# Editing a minibinder against a DUF5615 domain-containing protein

The target is a DUF5615 domain-containing protein from Acidobacteriota.

Target sequence: MRVFLDACIDPRVSEAFSDHEVRTAVELGWQRLKDNALVALLQDQFDVLVTADQGFEHQQNLKTLRFGLLILHVQRNKVEFYRPLFGQMQAAVAQVKPGEVIHIYGTSGAPGIMRRA

Starting binder sequence: MSEVDRFLERAREVAVEVANNNMDGISSKEIREVFKEALGDEFPDEMIDIAVKRLRKKSRERYGEREKLFLSTRLVYIALDEIREELEEYLRRQ

Predicted structure:
């Protein structure tokens, strides 16, 4: 899978996707693109958008997307808050379909909770 | 480097750090206090208030009315790219 890590995600999260092609918004210079411009570029170049920005789910017509959306919910943008979720992130990337949204929650004291939307 | 450019560079750094440390939200009052602490000795309150007001506005537009403000790195970049002319106009009046 071609995986795009949004700018709001600690780039060390790429460690979760070693079996995939991973690119970050920062390395591509896309960190300042508005939503519609970013989505247009993603449609043909990536299979999954990984972000912490819940706004994507509500601001886009999901039926038009040719990629899946993975939304991560953590308290701080540090890799140690994501590492307990790596297994779930790997499973989500492997199964998410175009236009589908999967949420993964890193809540206090418990392993993450995965929810399909 | 212009005064506006210096301010925007520093304000983006502060706003990104706020976003990274408060992914579950930050109070509207607290975000101003963080900006004042980080930038208040170097920049006028009016420039700080221009930035904070735009961040509050963009957060409300994207996430709706909430008890806390939510920020993302991209939202920060978009918001602060929009205030250059307002900052320049403020400085011309000084």
């Amino acid at each position: 899978m071609r995986v795009f890590l949004d700018a709001c995600i600690d780039p060390r999260v790429s460690e979760a996707f070693s079996d995939h092609e991973v690119r970050t918004a920062v390395e591509l210079g896309w960190q300042r693109l508005k939503d519609n411009a970013l989505v247009a570029l993603l449609q043909d170049q990536f299979d999954v958008l990984v972000t912490a920005d819940q706004g994507f789910e509500h601001q886009q017509n999901l039926k038009t997307l040719r990629f899946g959306l993975l939304i991560l919910h953590v308290q701080r943008n540090k890799v140690e808050f994501y590492r307990p979720l790596f297994g779930q992130m790997q499973a989500a990337v492997a199964q998410v379909k175009p236009g589908e949204v999967i949420h993964i929650y890193g809540t206090s004291g418990a392993p993450g909770i995965m929810r399909r939307a | 480097m212009s005064e506006v450019d210096r301010f925007l560079e520093r304000a983006r750094e502060v706003a990104v750090e706020v976003a990274n440390n408060n992914m579950d939200g930050i109070s509207s009052k607290e975000i101003r206090e963080v900006f004042k602490e980080a930038l208040g000795d170097e920049f006028p309150d009016e420039m700080i208030d221009i930035a904070v007001k735009r961040l509050r506005k963009k957060s409300r537009e994207r996430y709706g009315e909430r008890e806390k403000l939510f920020l993302s790195t991209r939202l920060v970049y978009i918001a602060l790219d929009e205030i250059r002319e307002e900052l320049e106009e403020y400085l011309r009046r000084q």

All structures are computed, and every statement about binding is a prediction from a modeled interface rather than a measurement.

1. The first edit, N22H, leaves predicted affinity about the same. Binder residue 22 lies in a loop and only grazes the target's Gln75, whether it is asparagine or histidine. The imidazole ring finds no new partner at this edge of the site, and the starting design remains the best design so far.

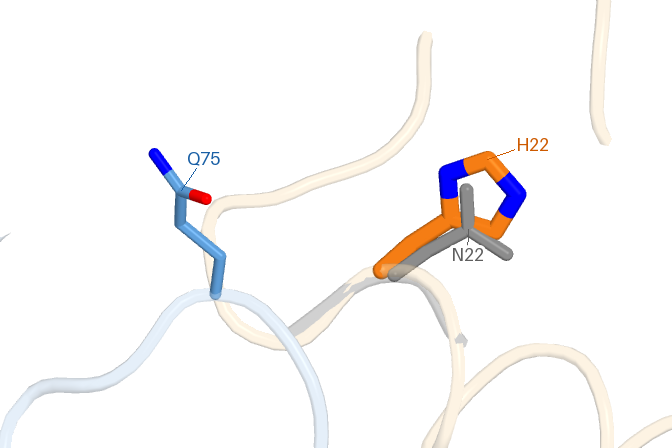
N22H is shown beside the target's Gln75, with the old side chain in gray, the new one in orange and target residues in blue. These views use one predicted model apiece and draw its polar contacts as dashes; the text counts only contacts that most of the models share.

2. With R62Q, the binder is predicted to bind more weakly. Arg62, in its third helix, forms salt bridges with the target's Asp35 and Asp53 and rests against Asp53 and Gly55. The glutamine variant cannot be placed reliably on the target. A shorter, neutral side chain presumably serves these carboxylates poorly, and Arg62 stays.

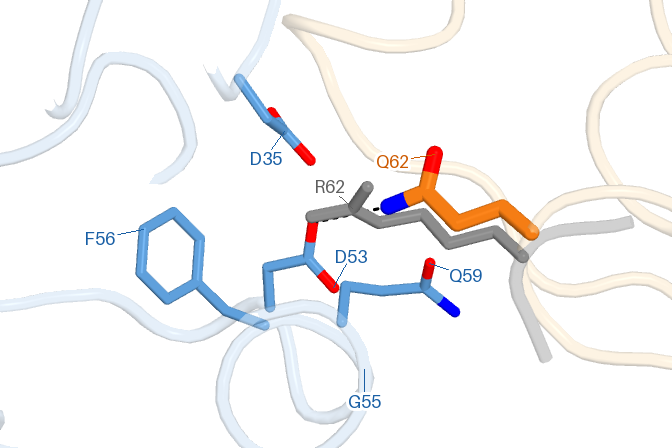
R62Q is shown with the target's Asp35, Asp53, Gly55, Phe56 and Gln59.

3. The pair N20H+N21V ranks lower. In the binder's first helix, Asn20 lies against the target's Asn77 and hydrogen-bonds to it, including backbone to backbone, while Asn21 hydrogen-bonds to the target's Arg76. Histidine adds bulk and valine has no polar side-chain group, but the new arrangement is uncertain and neither edit can be singled out. Both are dropped.

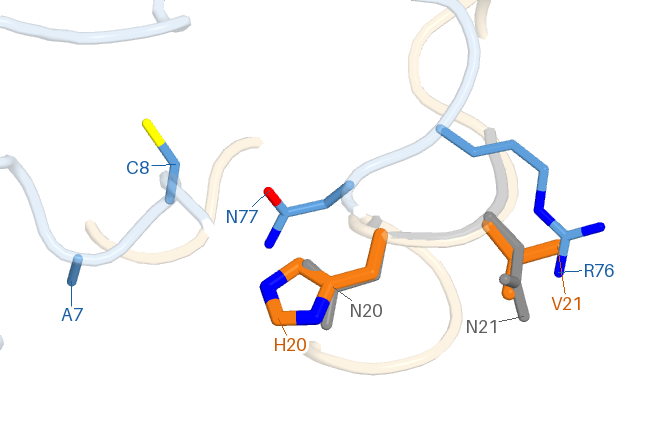
N20H+N21V is shown with the target's Ala7, Cys8, Arg76 and Asn77.

4. Predicted affinity is lower for R74P+D81Y. Both positions are in the binder's fourth helix, where Arg74 forms salt bridges with the target's Asp6 and Asp35 and contacts Leu38 and Phe56, and Asp81 pairs with the target's Arg32. No dependable model of the complex emerges. Losing either charge could be responsible, as could proline's strain on the helix, and the original residues are kept.

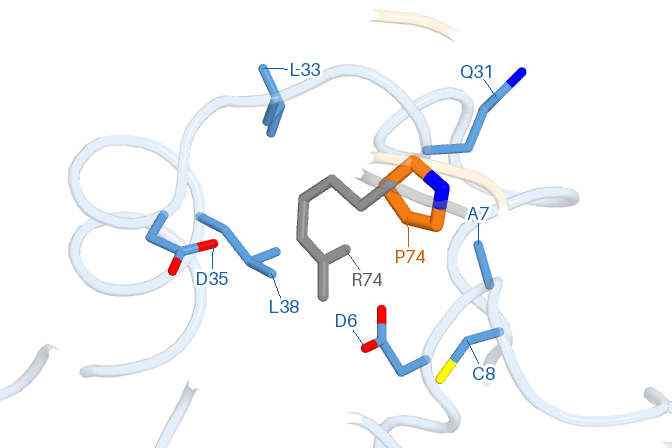
R74P is shown with the target's Asp6, Ala7, Cys8, Gln31, Leu33, Asp35 and Leu38.

5. N21D ranks about level with the best design so far. The binder's Asn21 hydrogen-bonds to the target's Arg76, whereas aspartate only brushes Gln75 and Arg76, forming no salt bridge despite its charge. Elsewhere, the binder's Arg62 and Thr73 lose their packing against the target's Asp53 and Cys8, respectively. The hydrogen bond at position 21 appears dispensable, but the edit brings no gain and is not adopted.

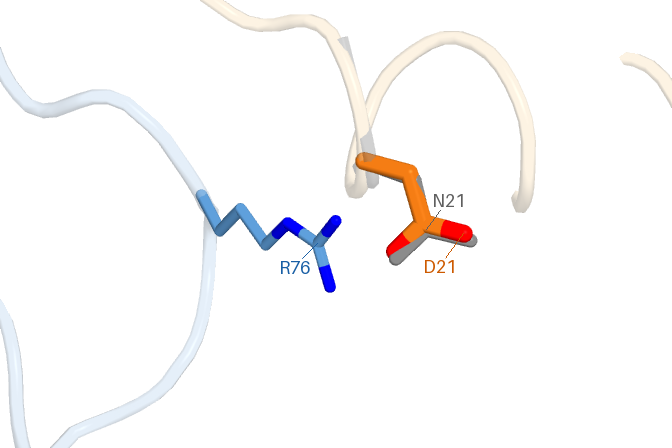
N21D is shown beside the target's Arg76.

6. The N20W+Y77R variant is predicted to bind far more weakly. Before the edits, the binder's Asn20 bonds to the target's Asn77, and Tyr77, in the fourth helix, lies against the target's Gln31 and Arg32. The variant has no well-defined position on the target. Tryptophan may crowd a close polar contact, and the new arginine may repel Arg32, but the step does not separate these possibilities. Neither edit is kept.

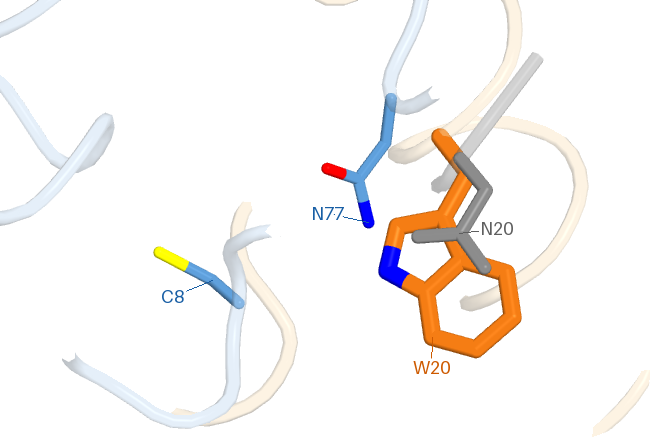
N20W is shown with the target's Cys8 and Asn77.

7. S72D lowers predicted affinity. Ser72, in the loop just before the binder's fourth helix, touches the target's Asp53 and hydrogen-bonds to it. With aspartate there, the model cannot settle on a bound arrangement. Repulsion between neighboring carboxylates is the likely explanation, and the edit is discarded.

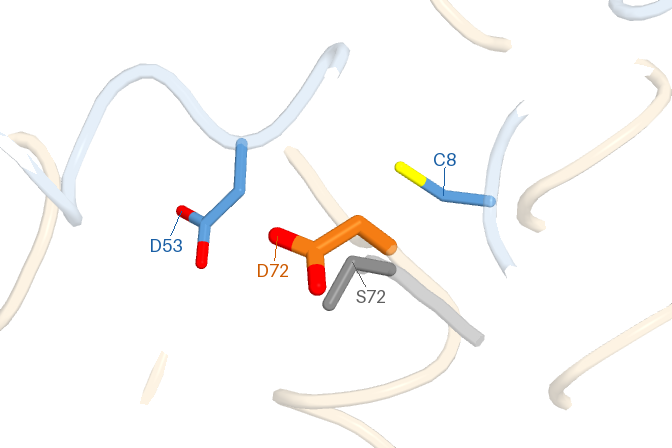
S72D is shown with the target's Cys8 and Asp53.

8. On its own, N20V ranks lower. Valine takes the place of the first-helix asparagine that bonds to the target's Asn77, and the resulting complex is too uncertain to give contacts. The backbone could in principle still hydrogen-bond, so the result suggests that the side chain matters too: a branched, nonpolar group seems ill suited to this amide partner. The starting design still leads.

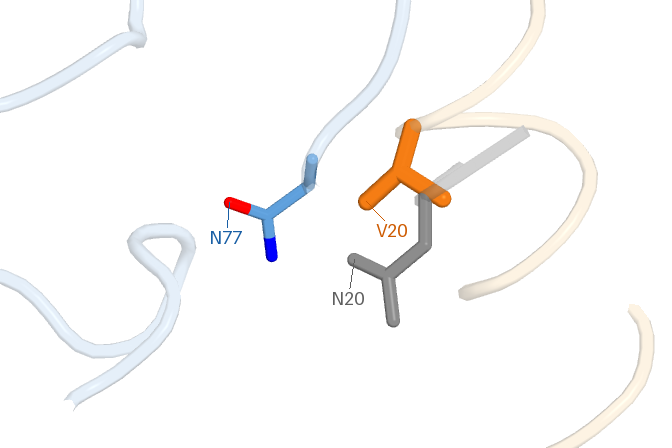
N20V is shown beside the target's Asn77.

9. Predicted affinity falls sharply with R74L+D81E. Leucine might pack near the target's Leu38 and Phe56, but it cannot reproduce the salt bridges from the binder's Arg74 to Asp6 and Asp35. Glutamate keeps the charge that Asp81 offers the target's Arg32, which makes the lost arginine the likelier cause. This remains an inference, since the edits come together and yield no trustworthy complex. Both are set aside.

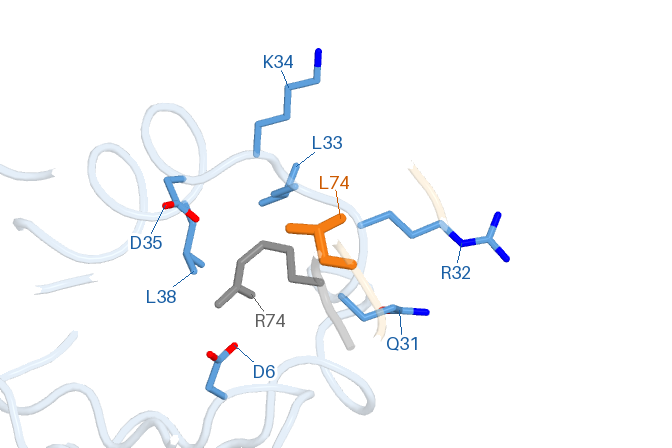
R74L is shown with the target's Asp6, Gln31, Arg32, Leu33, Lys34, Asp35 and Leu38.

10. R62M+R74T also ranks far lower. The pair removes both binder arginines that serve the acidic patch formed by the target's Asp6, Asp35 and Asp53, and the binder's placement becomes unclear. Neither methionine nor threonine can balance those charges, which plausibly explains the large drop, though each edit's share is unknown. The arginines are retained.

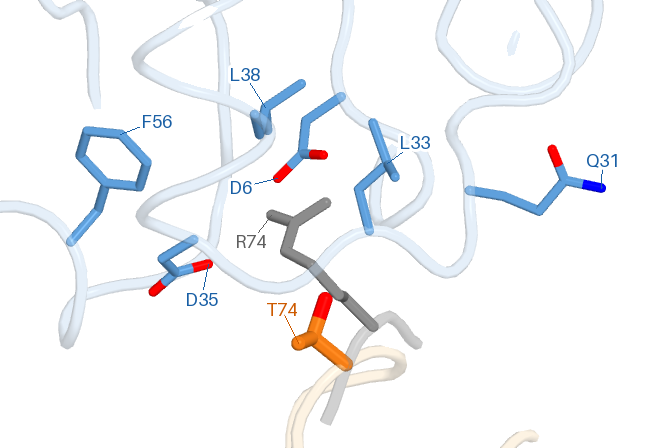
R74T is shown with the target's Asp6, Gln31, Leu33, Asp35, Leu38 and Phe56.

11. The R62H variant is predicted to bind more weakly. Histidine is shorter than arginine and mostly uncharged at neutral pH, so it is unlikely to bridge the target's Asp35 and Asp53, and no reliable structure results. Taken with the glutamine variant, this suggests that binder position 62 needs reach and positive charge as well as polarity. The edit is not kept.

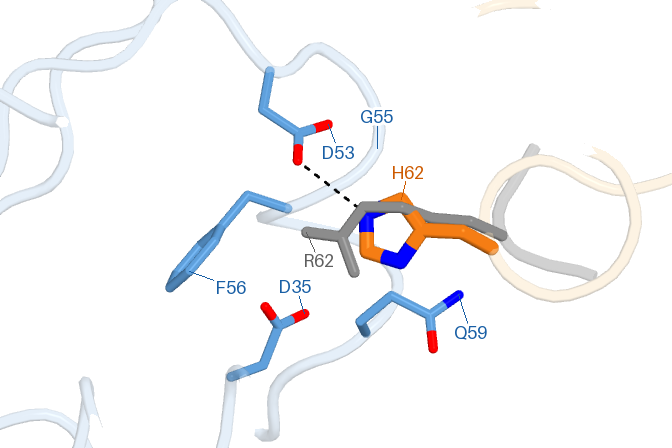
R62H is shown with the target's Asp35, Asp53, Gly55, Phe56 and Gln59.

12. With N20D, predicted affinity is higher. The binder's Asp20 keeps the packing and hydrogen bonding that asparagine has with the target's Asn77, including the backbone bond, so the contacts alone do not explain the gain. Aspartate preserves asparagine's shape, unlike histidine, tryptophan or valine, and its carboxylate may be a better hydrogen-bond acceptor. This variant becomes the best design so far.

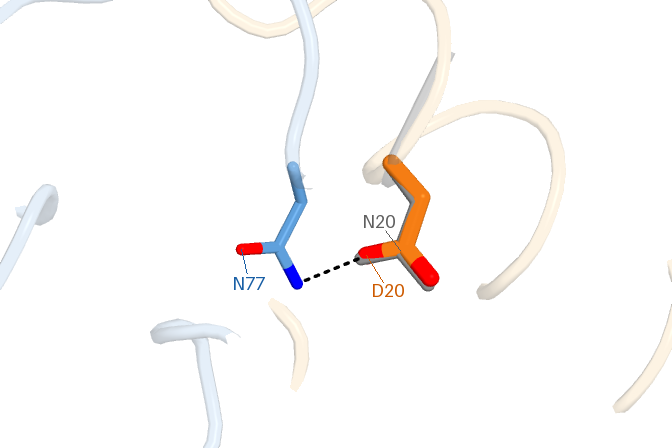
N20D is shown beside the target's Asn77.

13. Adding S28R makes no appreciable difference to the ranking. Position 28 is in the binder's second helix, and neither serine nor arginine keeps up a contact with the target. Extra positive charge seems to do little without a partner in reach, and the design continues with N20D alone.

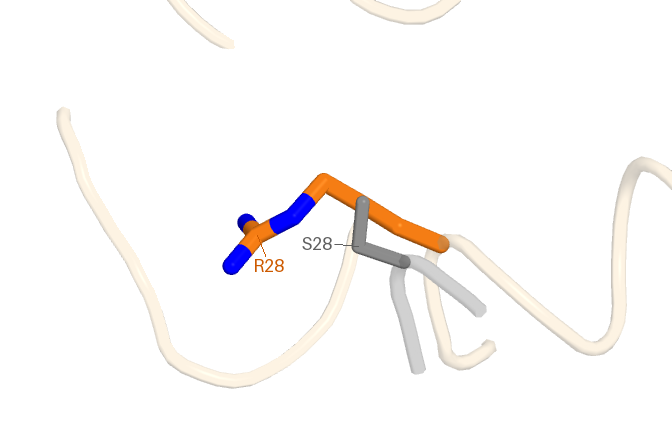
S28R is shown with no target residue near enough to be drawn.

14. D24N+Y77V is predicted to bind more weakly than the best design so far. Binder loop residue 24 skims the target's Val74 and Gln75 both before and after. Valine at binder position 77 still touches the target's Arg32 but, unlike tyrosine, misses Gln31. The binder's Ser72 also loses its hydrogen bond and packing with Asp53, and Thr73 its packing on Ala7. These losses hint that the tyrosine ring helps seat the fourth helix, although D24N may contribute. Neither edit goes forward.

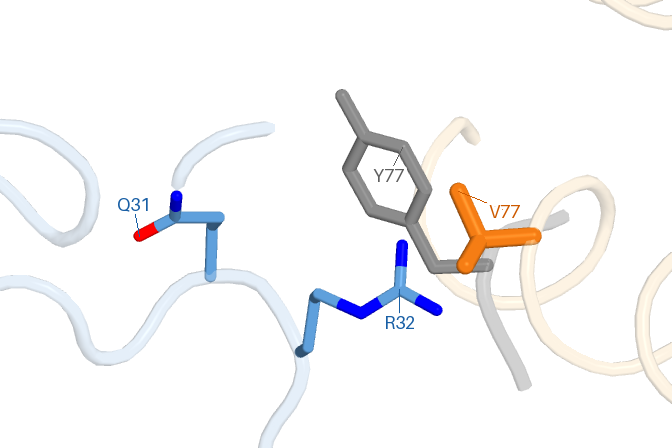
Y77V is shown with the target's Gln31 and Arg32.

15. The pair I31L+S72P is predicted to bind far more tightly. Binder residue 31, in the second helix, has no lasting target contact in either form. Pro72 still rests on the target's Asp53 but lacks serine's hydrogen bond, and the binder's Tyr63 stops packing against Asp53 and Gly55, so the contacts do not account for the gain. Proline may stiffen the loop without the charge that aspartate brings, or leucine may improve the binder's internal packing. Neither can be credited alone, and both join N20D in the best design so far.

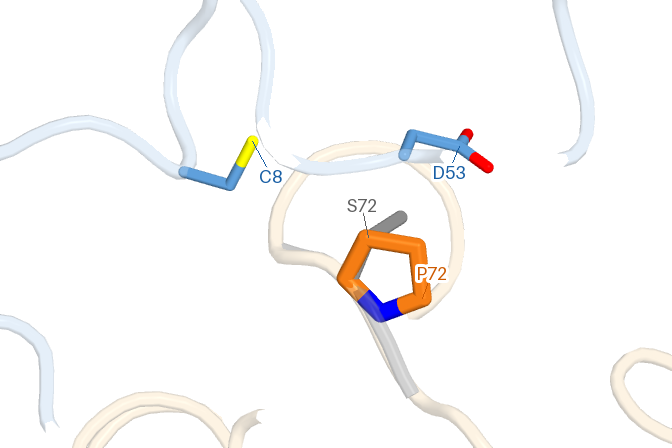
S72P is shown with the target's Cys8 and Asp53.

16. With F70K, the design ranks higher. Phe70, in a binder loop, has no persistent contact with the target, and lysine only just reaches the target's Gln54. The larger change is at the binder's Tyr63, which gains a hydrogen bond to the Gln54 backbone and packs against Gln54 and Gly55. The benefit may therefore be indirect, with the flexible, polar lysine letting this region settle closer to the target. The edit is kept.

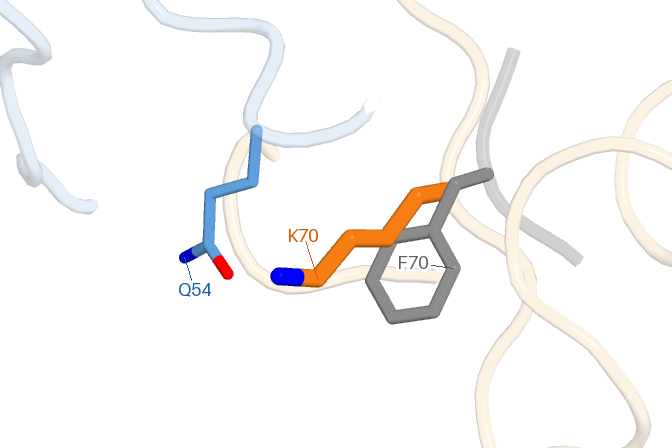
F70K is shown beside the target's Gln54.

The best design overall carries N20D+I31L+F70K+S72P. It is predicted to bind far more tightly than the starting design, and its interface is modeled with confidence.

Final binder sequence: MSEVDRFLERAREVAVEVADNNMDGISSKELREVFKEALGDEFPDEMIDIAVKRLRKKSRERYGEREKLKLPTRLVYIALDEIREELEEYLRRQ

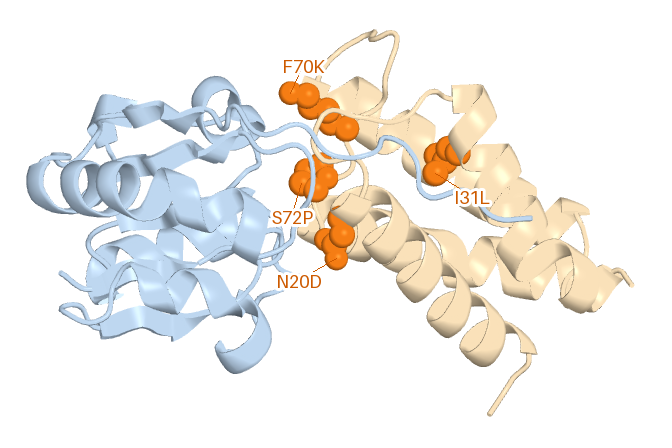
The final complex is shown with the target in pale blue, the binder in pale orange and the side chains that differ from the start as orange spheres.

For this target, the predictions favor arginines at binder positions 62 and 74, facing the acidic patch of Asp6, Asp35 and Asp53. Every variant lacking either ranks lower, although position 74 is only ever changed alongside another. The predictions also favor a compact, polar side chain at position 20 against the target's Asn77, preferably aspartate. Next to it, the binder's Met23, never edited, lies along the target from Val74 to Asn77 and bonds to the Gln75 backbone.

On the fourth helix, the favored design keeps an aromatic Tyr77 against the target's Gln31 and Arg32 and an acidic Asp81 paired with Arg32, though neither is tested alone. The binder's Tyr63 supplies hydrogen bonds and packing along the target's Asp53 to Gly55. The neighboring loop fares best with Lys70 and Pro72, the latter assessed only together with Leu31. The edits tried at binder positions 21, 22 and 28 alone make little difference. The predictions argue against neutral replacements for either arginine, bulky or nonpolar residues at position 20, and a negative charge at position 72 beside the target's Asp53.